Edits to a minibinder against a HicB family protein

The target is a HicB family protein from the Staphylococcus intermedius group.

Target sequence: MKDINYYLKLPYTLKIEQDTDYDGSEYFIAKYEELDGLVGTGDSEIKAVNDLLTIKKDWFEANLNVGTPIPEPITKKIEEQTRFTLRLPSHIDKQLNQYMQRENVSKNTAIIVLLQSGLYHNFHEEIENKVSHRLN

Starting binder sequence: MTREELEKLSKKNLIKYNRKLGKRLISVMDNGDEVQEAYDNFRDRAGRPIEGLEYGPPPDFSKFSREDLIEFILYLQEAIEEKKKEKAEEAKNQ

Modelled complex:
């Protein structure tokens, strides 16, 4: 039986986009490619992803309760959450705590979001750097 | 919200409001088929349906133009209110 915990563990494809609003200001969109309508927005990447994560559970619950279908990702790889102990240098831990307080997120959430954003941006930076080297 | 009020909102806020209405739509509808039907019945100002909706509702609002976001909000507000009126009349008849 597929419950909310089943969907929360699925490897949906996080996508972070930068968009320009009508007044010329920039904002960020966080979404999962497989899950239409589940969209977070914010003035920064972390705020957009935090907005997305804040509503994710409620979104799954609402759809499960009413019986609307919930798509599964193209590559269905169901794995249990990995639990591990991480030793952080104290200066990184201080920066992380500072970030958590500023953004009002838990440490676990901040780490997941920063890792997801960093991995996604790393892929985009590689493509842009390859294109830039060609044009130079 | 009215069209005039919506026309003053930023695109990011129009996306957020559409998301909020989607949640309300789910809460008032009787089942997933009604939710799906509500989204399937939407038509933009050119009379066109939502394209590329392969998975269940709601659509990916980040792909909508600002104008289409406004039209969709107005549509959802009316659909929600019509369903609420329908339920209120059914309760009176029982």
């Amino acid at each position: 039986m597929k419950d909310i915990n089943y969907y929360l563990k699925l490897p949906y494809t996080l996508k972070i986009e930068q968009d320009t609003d009508y007044d010329g200001s920039e904002y960020f969109i966080a979404k999962y490619e497989e899950l239409d309508g589940l969209v977070g927005t914010g003035d920064s990447e972390i705020k957009a992803v935090n907005d997305l994560l804040t509503i994710k559970k409620d979104w799954f619950e609402a759809n499960l309760n009413v019986g609307t279908p919930i798509p599964e990702p193209i590559t269905k790889k169901i794995e249990e959450q990995t639990r591990f102990t991480l030793r952080l240098p104290s200066h990184i831990d201080k920066q992380l705590n500072q970030y958590m307080q500023r953004e009002n997120v838990s440490k676990n959430t901040a780490i997941i979001v920063l890792l997801q954003s960093g991995l996604y941006h790393n892929f985009h930076e590689e493509i842009e750097n390859k294109v830039s080297h060609r044009l130079n | 919200m009215t069209r005039e009020e919506l026309e003053k909102l930023s695109k990011k806020n129009l996306i957020k409001y559409n998301r909020k209405l989607g949640k309300r739509l789910i809460s008032v509808m009787d089942n997933g088929d009604e939710v799906q039907e509500a989204y399937d019945n939407f038509r933009d100002r050119a009379g066109r349906p939502i394209e590329g909706l392969e998975y269940g509702p709601p659509p990916d609002f980040s792909k909508f133009s600002r104008e289409d976001l406004i039209e969709f909000i107005l549509y959802l507000q009316e659909a929600i209110e019509e369903k609420k009126k329908e339920k209120a009349e059914e309760a009176k008849n029982q």

All structures and binding effects described here are predicted by computation, not measured in a laboratory.

Q: The starting binder is our first reference, and the model cannot place it reliably on the target, so its loop residue S62 has no known partner. Tighter or looser binding after S62E?

A: Looser, by prediction. The glutamate design has no dependable position either, so contacts cannot tell us why.

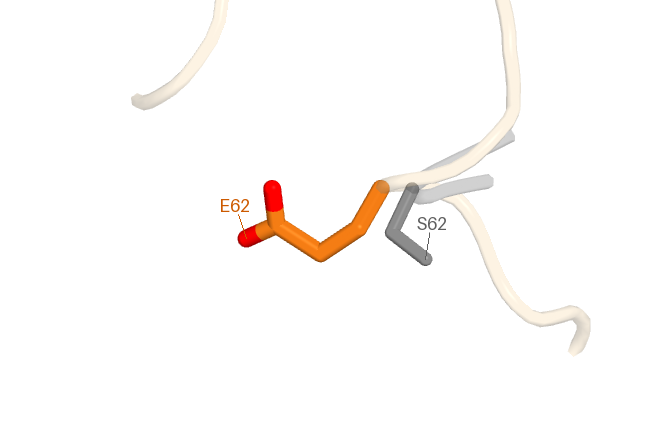
S62E, with the old binder laid onto the new pose, the old side chain gray and the new one orange; target residues, blue where drawn, are out of range. The close-ups each come from a single predicted structure, whose polar contacts are dashed; the description keeps to bonds found in a majority of the models.

Q: Binder G32 sits in helix 3, with no contacts we can trust. Does G32P compromise binding?

A: Yes, predicted binding is compromised, and the placement stays uncertain. Proline often disturbs a helix, which may be the cost here.

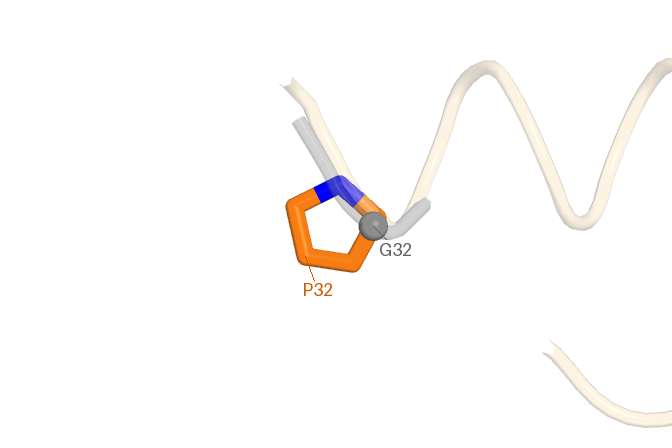
G32P, with the old binder overlaid on the new pose and no target residue near enough to draw.

Q: Take K12L in the binder's helix 2 together with D60Q in a loop. Neither original residue has an assignable partner. Does the pair hurt binding?

A: Yes, it is predicted to hurt. Two charges disappear at once and the complex remains unresolved, so we cannot blame either edit alone.

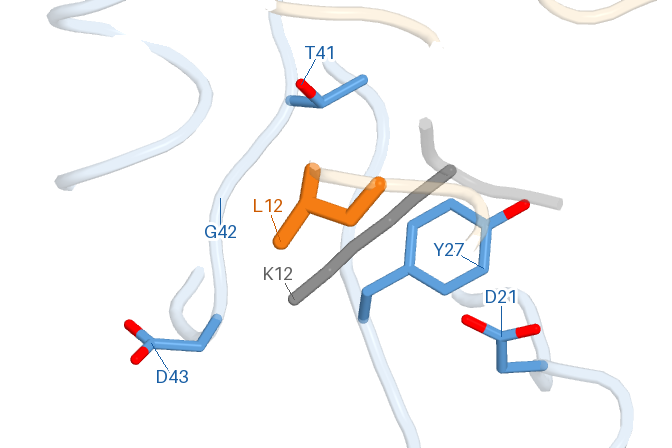
K12L, with target residues D21, Y27, T41, G42 and D43.

Q: Now pair G56A, in a binder loop, with R66E, in helix 4, again with no known contacts beforehand. Is this design likely to gain or lose affinity?

A: It is expected to lose affinity. Reversing a charge might be costly against an acidic target, but with paired edits and no settled placement, that is a guess.

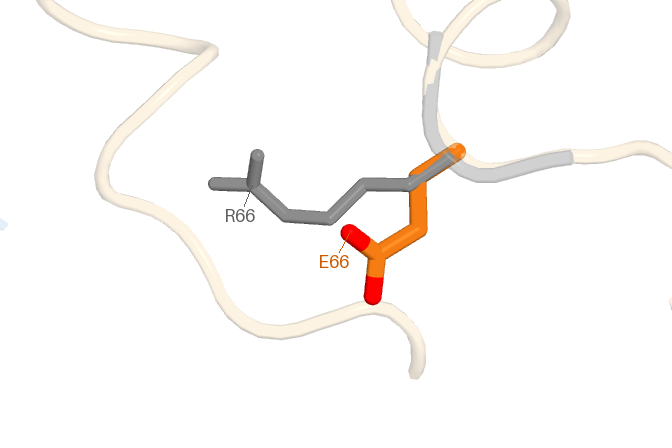
R66E, with the old binder superimposed on the new pose and no target residue in range.

Q: Y55I trades an aromatic ring of unknown role in a binder loop for a branched side chain. Does it undermine the reference?

A: No, predicted binding keeps pace. Binder I55 finds no lasting partner on the target, which suggests it contributes little. A tie leaves the reference as it is.

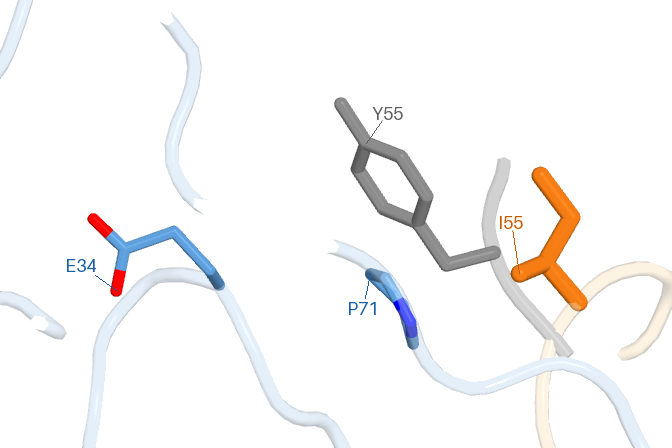
Y55I, with target residues E34 and P71.

Q: Nearby in the loop is binder P57, whose contacts are also undefined. Tighter or looser after P57V?

A: Neither, really, in the prediction. The valine rests against target P71, apparently to little benefit, and the edit is not kept.

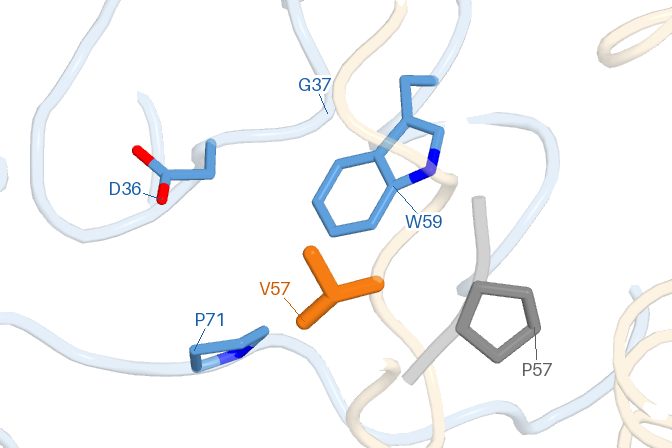
P57V, with target residues D36, G37, W59 and P71.

Q: I15V shortens a side chain in the binder's helix 2 that has no established partner. Does it compromise binding?

A: Yes, computed binding is compromised. This design cannot be placed reliably, so the cause stays open.

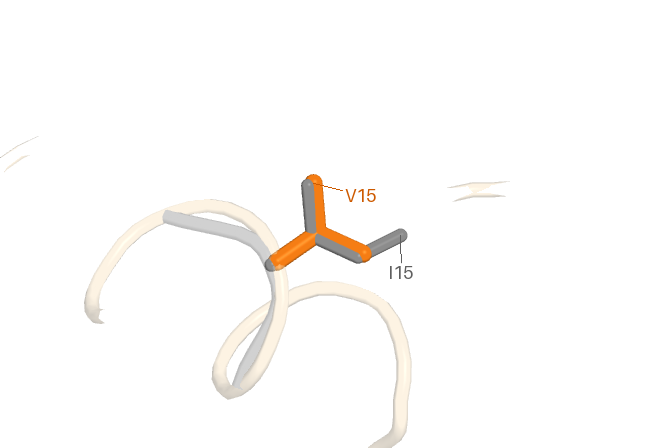
I15V, with the old binder laid over the new pose and no target residue close enough to show.

Q: Suppose S62E comes with M29V, both at binder loop positions whose contacts are unknown. Does that hurt binding?

A: Yes, the model says it does, and it offers no trustworthy complex. S62E is unfavorable alone, so M29V need not be the cause.

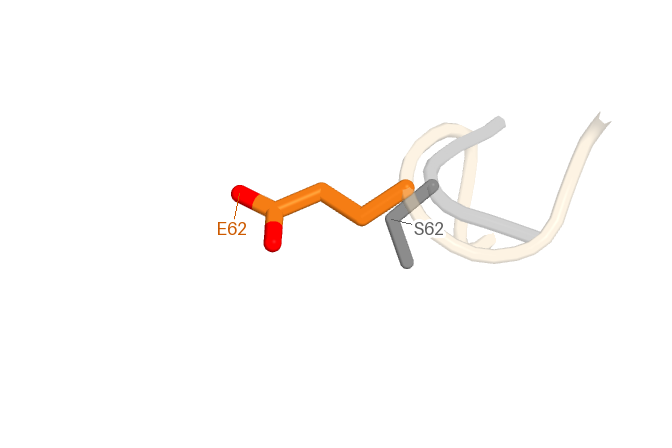
S62E in the paired design, with the old binder overlaid on the new pose and no target residue within drawing range.

Q: P58I replaces another proline in the binder's loop, likewise without a defined contact. Should we expect it to gain or lose affinity?

A: Gain, and the predicted gain is large. The binder now has a defined position, with its I58 lying against target G37 and W59. A longer side chain may reach surface that proline cannot, or removing the ring may let the backbone fit better. This design becomes the reference.

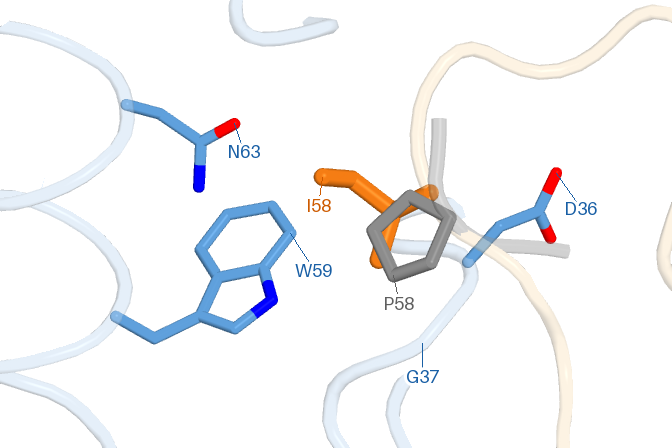
P58I, with target residues D36, G37, W59 and N63.

Q: In this reference, binder P57 only grazes target T68 and P69. Does the same substitution here, P57I, undermine what the reference does well?

A: Yes, predicted binding falls sharply. The new isoleucine meets target D36, and binder D60 comes close to that same acid. Binder I58 leaves target W59, binder K11 leaves target Y22, and binder K12 loses its salt bridge to target D21. The proline probably holds the loop in a shape that other contacts depend on.

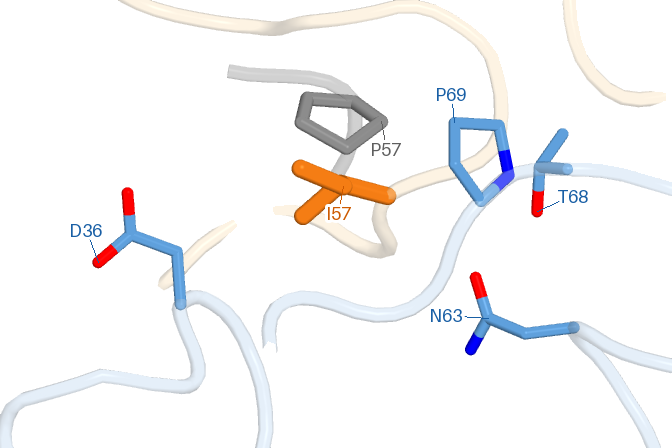
P57I, with target residues D36, N63, T68 and P69.

Q: Return to binder I15, which now lightly brushes target Y27, V39 and T41. Tighter or looser after I15V on this background?

A: Looser, the model predicts. Valine settles against target T41, while the salt bridge from binder K12 to target D21 is lost. Perhaps helix 2 has to shift to bring the shorter side chain into contact. Isoleucine stays.

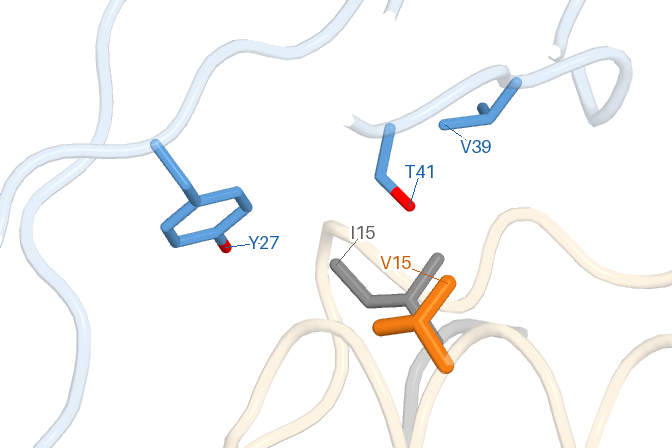
I15V, with target residues Y27, V39 and T41.

Q: Binder S10, in the loop before helix 2, just skims target D21 and Y22. Does S10Y compromise binding?

A: Yes, modelled binding suffers. Tyrosine lies along target D21, Y22 and D23 and hydrogen-bonds to D23, and binder I15 gains target T41. But binder K11 loses target Y22, binder K12 loses its contact with target T41 and its salt bridge to target D21, and binder D60 nears the like charge of target D36. The bulky ring seems to make its contacts at its neighbors' expense.

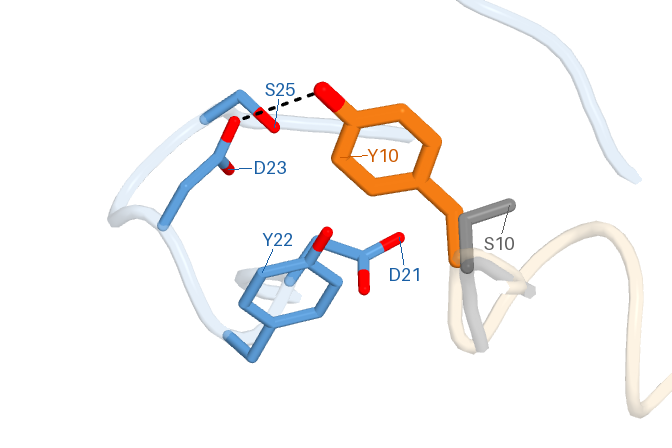
S10Y, with target residues D21, Y22, D23 and S25.

Q: Try S10L at that lightly engaged serine, together with G32N, where the binder's glycine makes a backbone hydrogen bond with target V66. Does the pair hurt binding?

A: No, it is predicted to help. Leucine sits against target D21 and D23, while asparagine keeps the backbone bond and reaches target G67 and T68. Binder I58 trades target G37 for T68. The added packing apparently outweighs losing the salt bridge from binder K12 and bringing binder D60 against target D36. We cannot divide the credit, and both edits enter the reference.

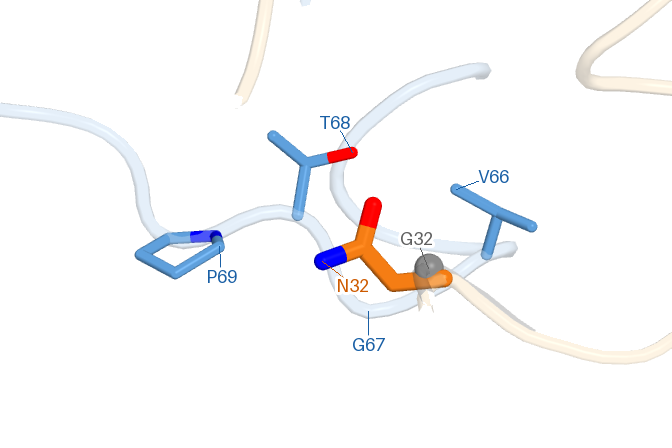
G32N, with target residues V66, G67, T68 and P69.

Q: Binder L9 makes glancing contact with target Y22, and binder K23, in helix 2, forms a salt bridge with target D58. Is a design with L9M and K23I likely to gain or lose affinity?

A: It is expected to gain. Methionine stays at the fringe of target Y22, while isoleucine gives up the salt bridge and nestles against target I55 and W59. Binder K12 and I15 gain contacts with target T41, and binder K16 with target D51. Covering a hydrophobic patch on the target's helix is a plausible reason, though K23I is not tested alone. Both edits are carried forward.

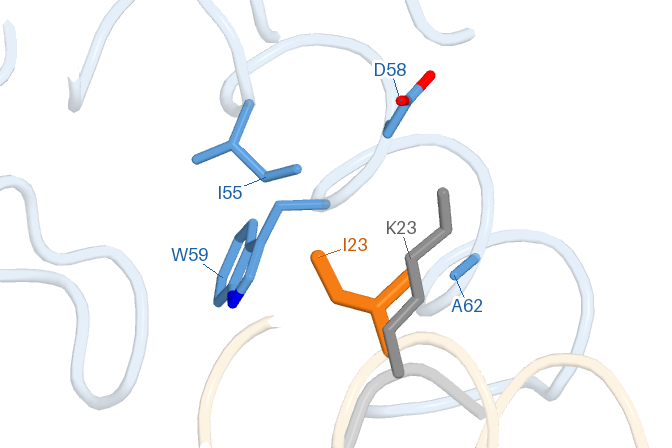
K23I, with target residues I55, D58, W59 and A62.

Q: Binder I23 now covers target I55 and W59, and binder N32 bonds to the backbone of target V66 and touches target T68. Do I23M and N32I together undermine the reference?

A: Yes, they weaken predicted binding. Methionine lies on target D58 and A62 instead, and the new isoleucine loses the backbone bond. Binder P57 gains target N63, but binder K11 and K12 lose packing against target Y22, Y27 and T41. Either edit could be responsible, and hydrophobicity alone seems not to ensure a fit.

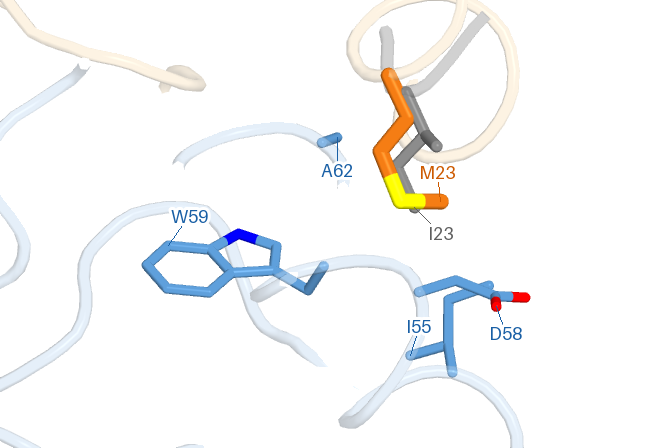
I23M, with target residues I55, D58, W59 and A62.

Q: Binder I58 lies against target D36, W59 and T68. Tighter or looser after I58Q?

A: Neither, really, as computed. Glutamine keeps target D36 and hydrogen-bonds to target N63, while binder N32 gains a hydrogen bond to target T68 and binder V35 meets target V66. These contacts appear to offset the lost packing, so the position need not be hydrophobic. The reference keeps isoleucine.

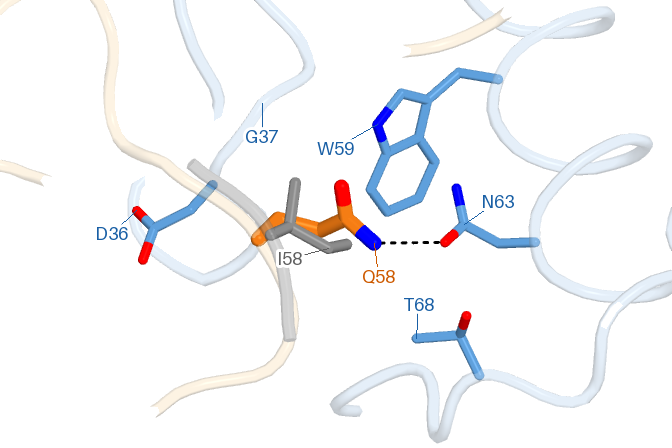
I58Q, with target residues D36, G37, W59, N63 and T68.

Q: Binder L10 spans target D21 and D23. Does L10T compromise binding?

A: Yes, in the prediction it does. Threonine reaches only target D21, and binder K11 comes away from target Y22 and Y27. Taken with serine and tyrosine, this suggests that leucine is long enough to cover the target's loop without crowding it.

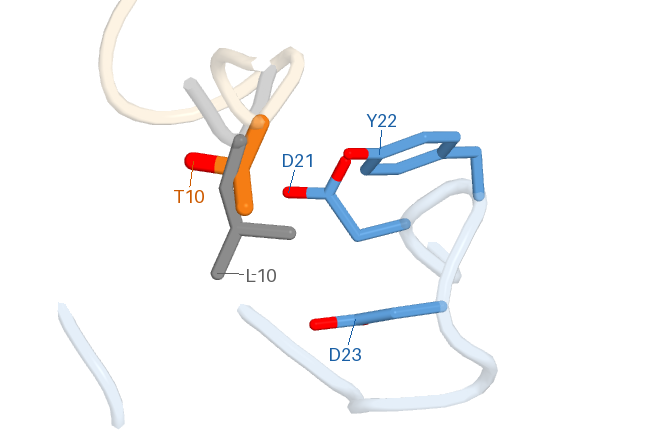
L10T, with target residues D21, Y22 and D23.

Q: In the binder's loops, M29 scarcely reaches target V66, and D60 forms a salt bridge with target K31 while sitting near the like charge of target D36. Do M29Q and D60L together hurt binding?

A: Yes, they are predicted to hurt. Leucine rests on target D36, removing both the repulsion and the salt bridge. Binder N32 and I58 gain contacts, but binder K11 loses target Y27, and binder I15 and R19 lose packing on target V39. The salt bridge may be worth more than the repulsion costs, although M29Q could share the blame. Neither edit is kept.

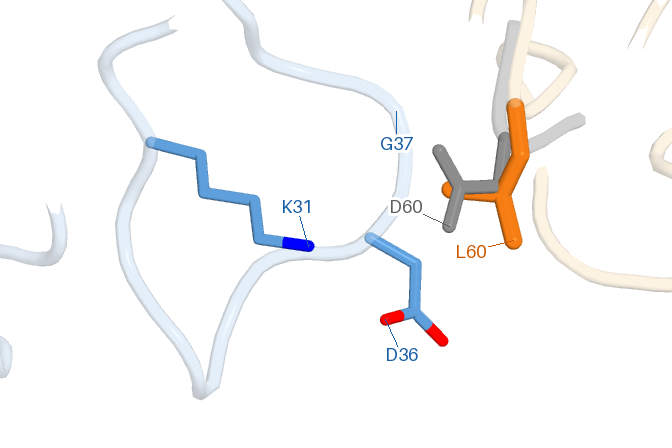
D60L, with target residues K31, D36 and G37.

The best design overall carries L9M, S10L, K23I, G32N and P58I. It has a well-defined modelled interface and is predicted to bind far better than the start.

Final binder sequence: MTREELEKMLKKNLIKYNRKLGIRLISVMDNNDEVQEAYDNFRDRAGRPIEGLEYGPIPDFSKFSREDLIEFILYLQEAIEEKKKEKAEEAKNQ

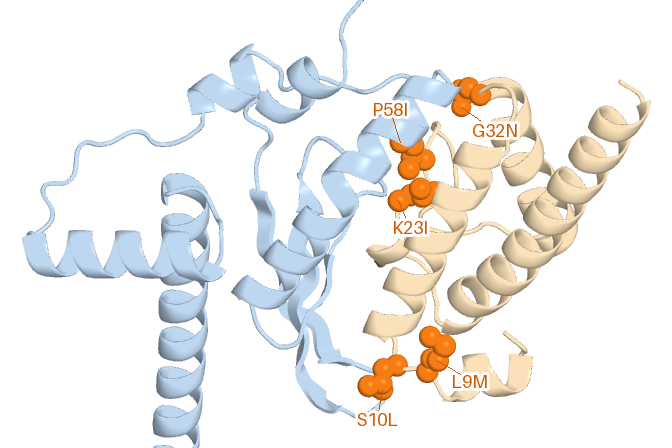
The whole final complex, with the target pale blue, the binder pale orange and the side chains that differ from the start as orange spheres.

So what does this target want from a binder? The predictions favor a helix 2 that is positively charged toward its start and hydrophobic farther along. Binder K11 and R19 form salt bridges with target D19 and D51, and binder K12 and I15 lie on the strands around target Y27, V39 and T41. Binder I23 covers target I55 and W59, while binder I26 meets target A62, N63 and V66. On either side of this helix, the favored binder has a medium-sized leucine at position 10 and an asparagine at 32 that preserves the backbone bond to target V66.

In the binder's long loop, the predictions favor proline at 57 and a longer, less constrained residue at 58, where isoleucine and glutamine do about equally well. Binder P59 bonds to the backbone of target G37, and binder D60 and S62 offer an acid and a hydroxyl to target K31.

On the binder, the predictions disfavor proline at 32 or 58, isoleucine at 57, valine at 15, tyrosine or threonine at 10, and glutamate at 62. Methionine at 23, isoleucine at 32 and removal of the acid at 60 also look unfavorable, though that evidence comes only from paired edits.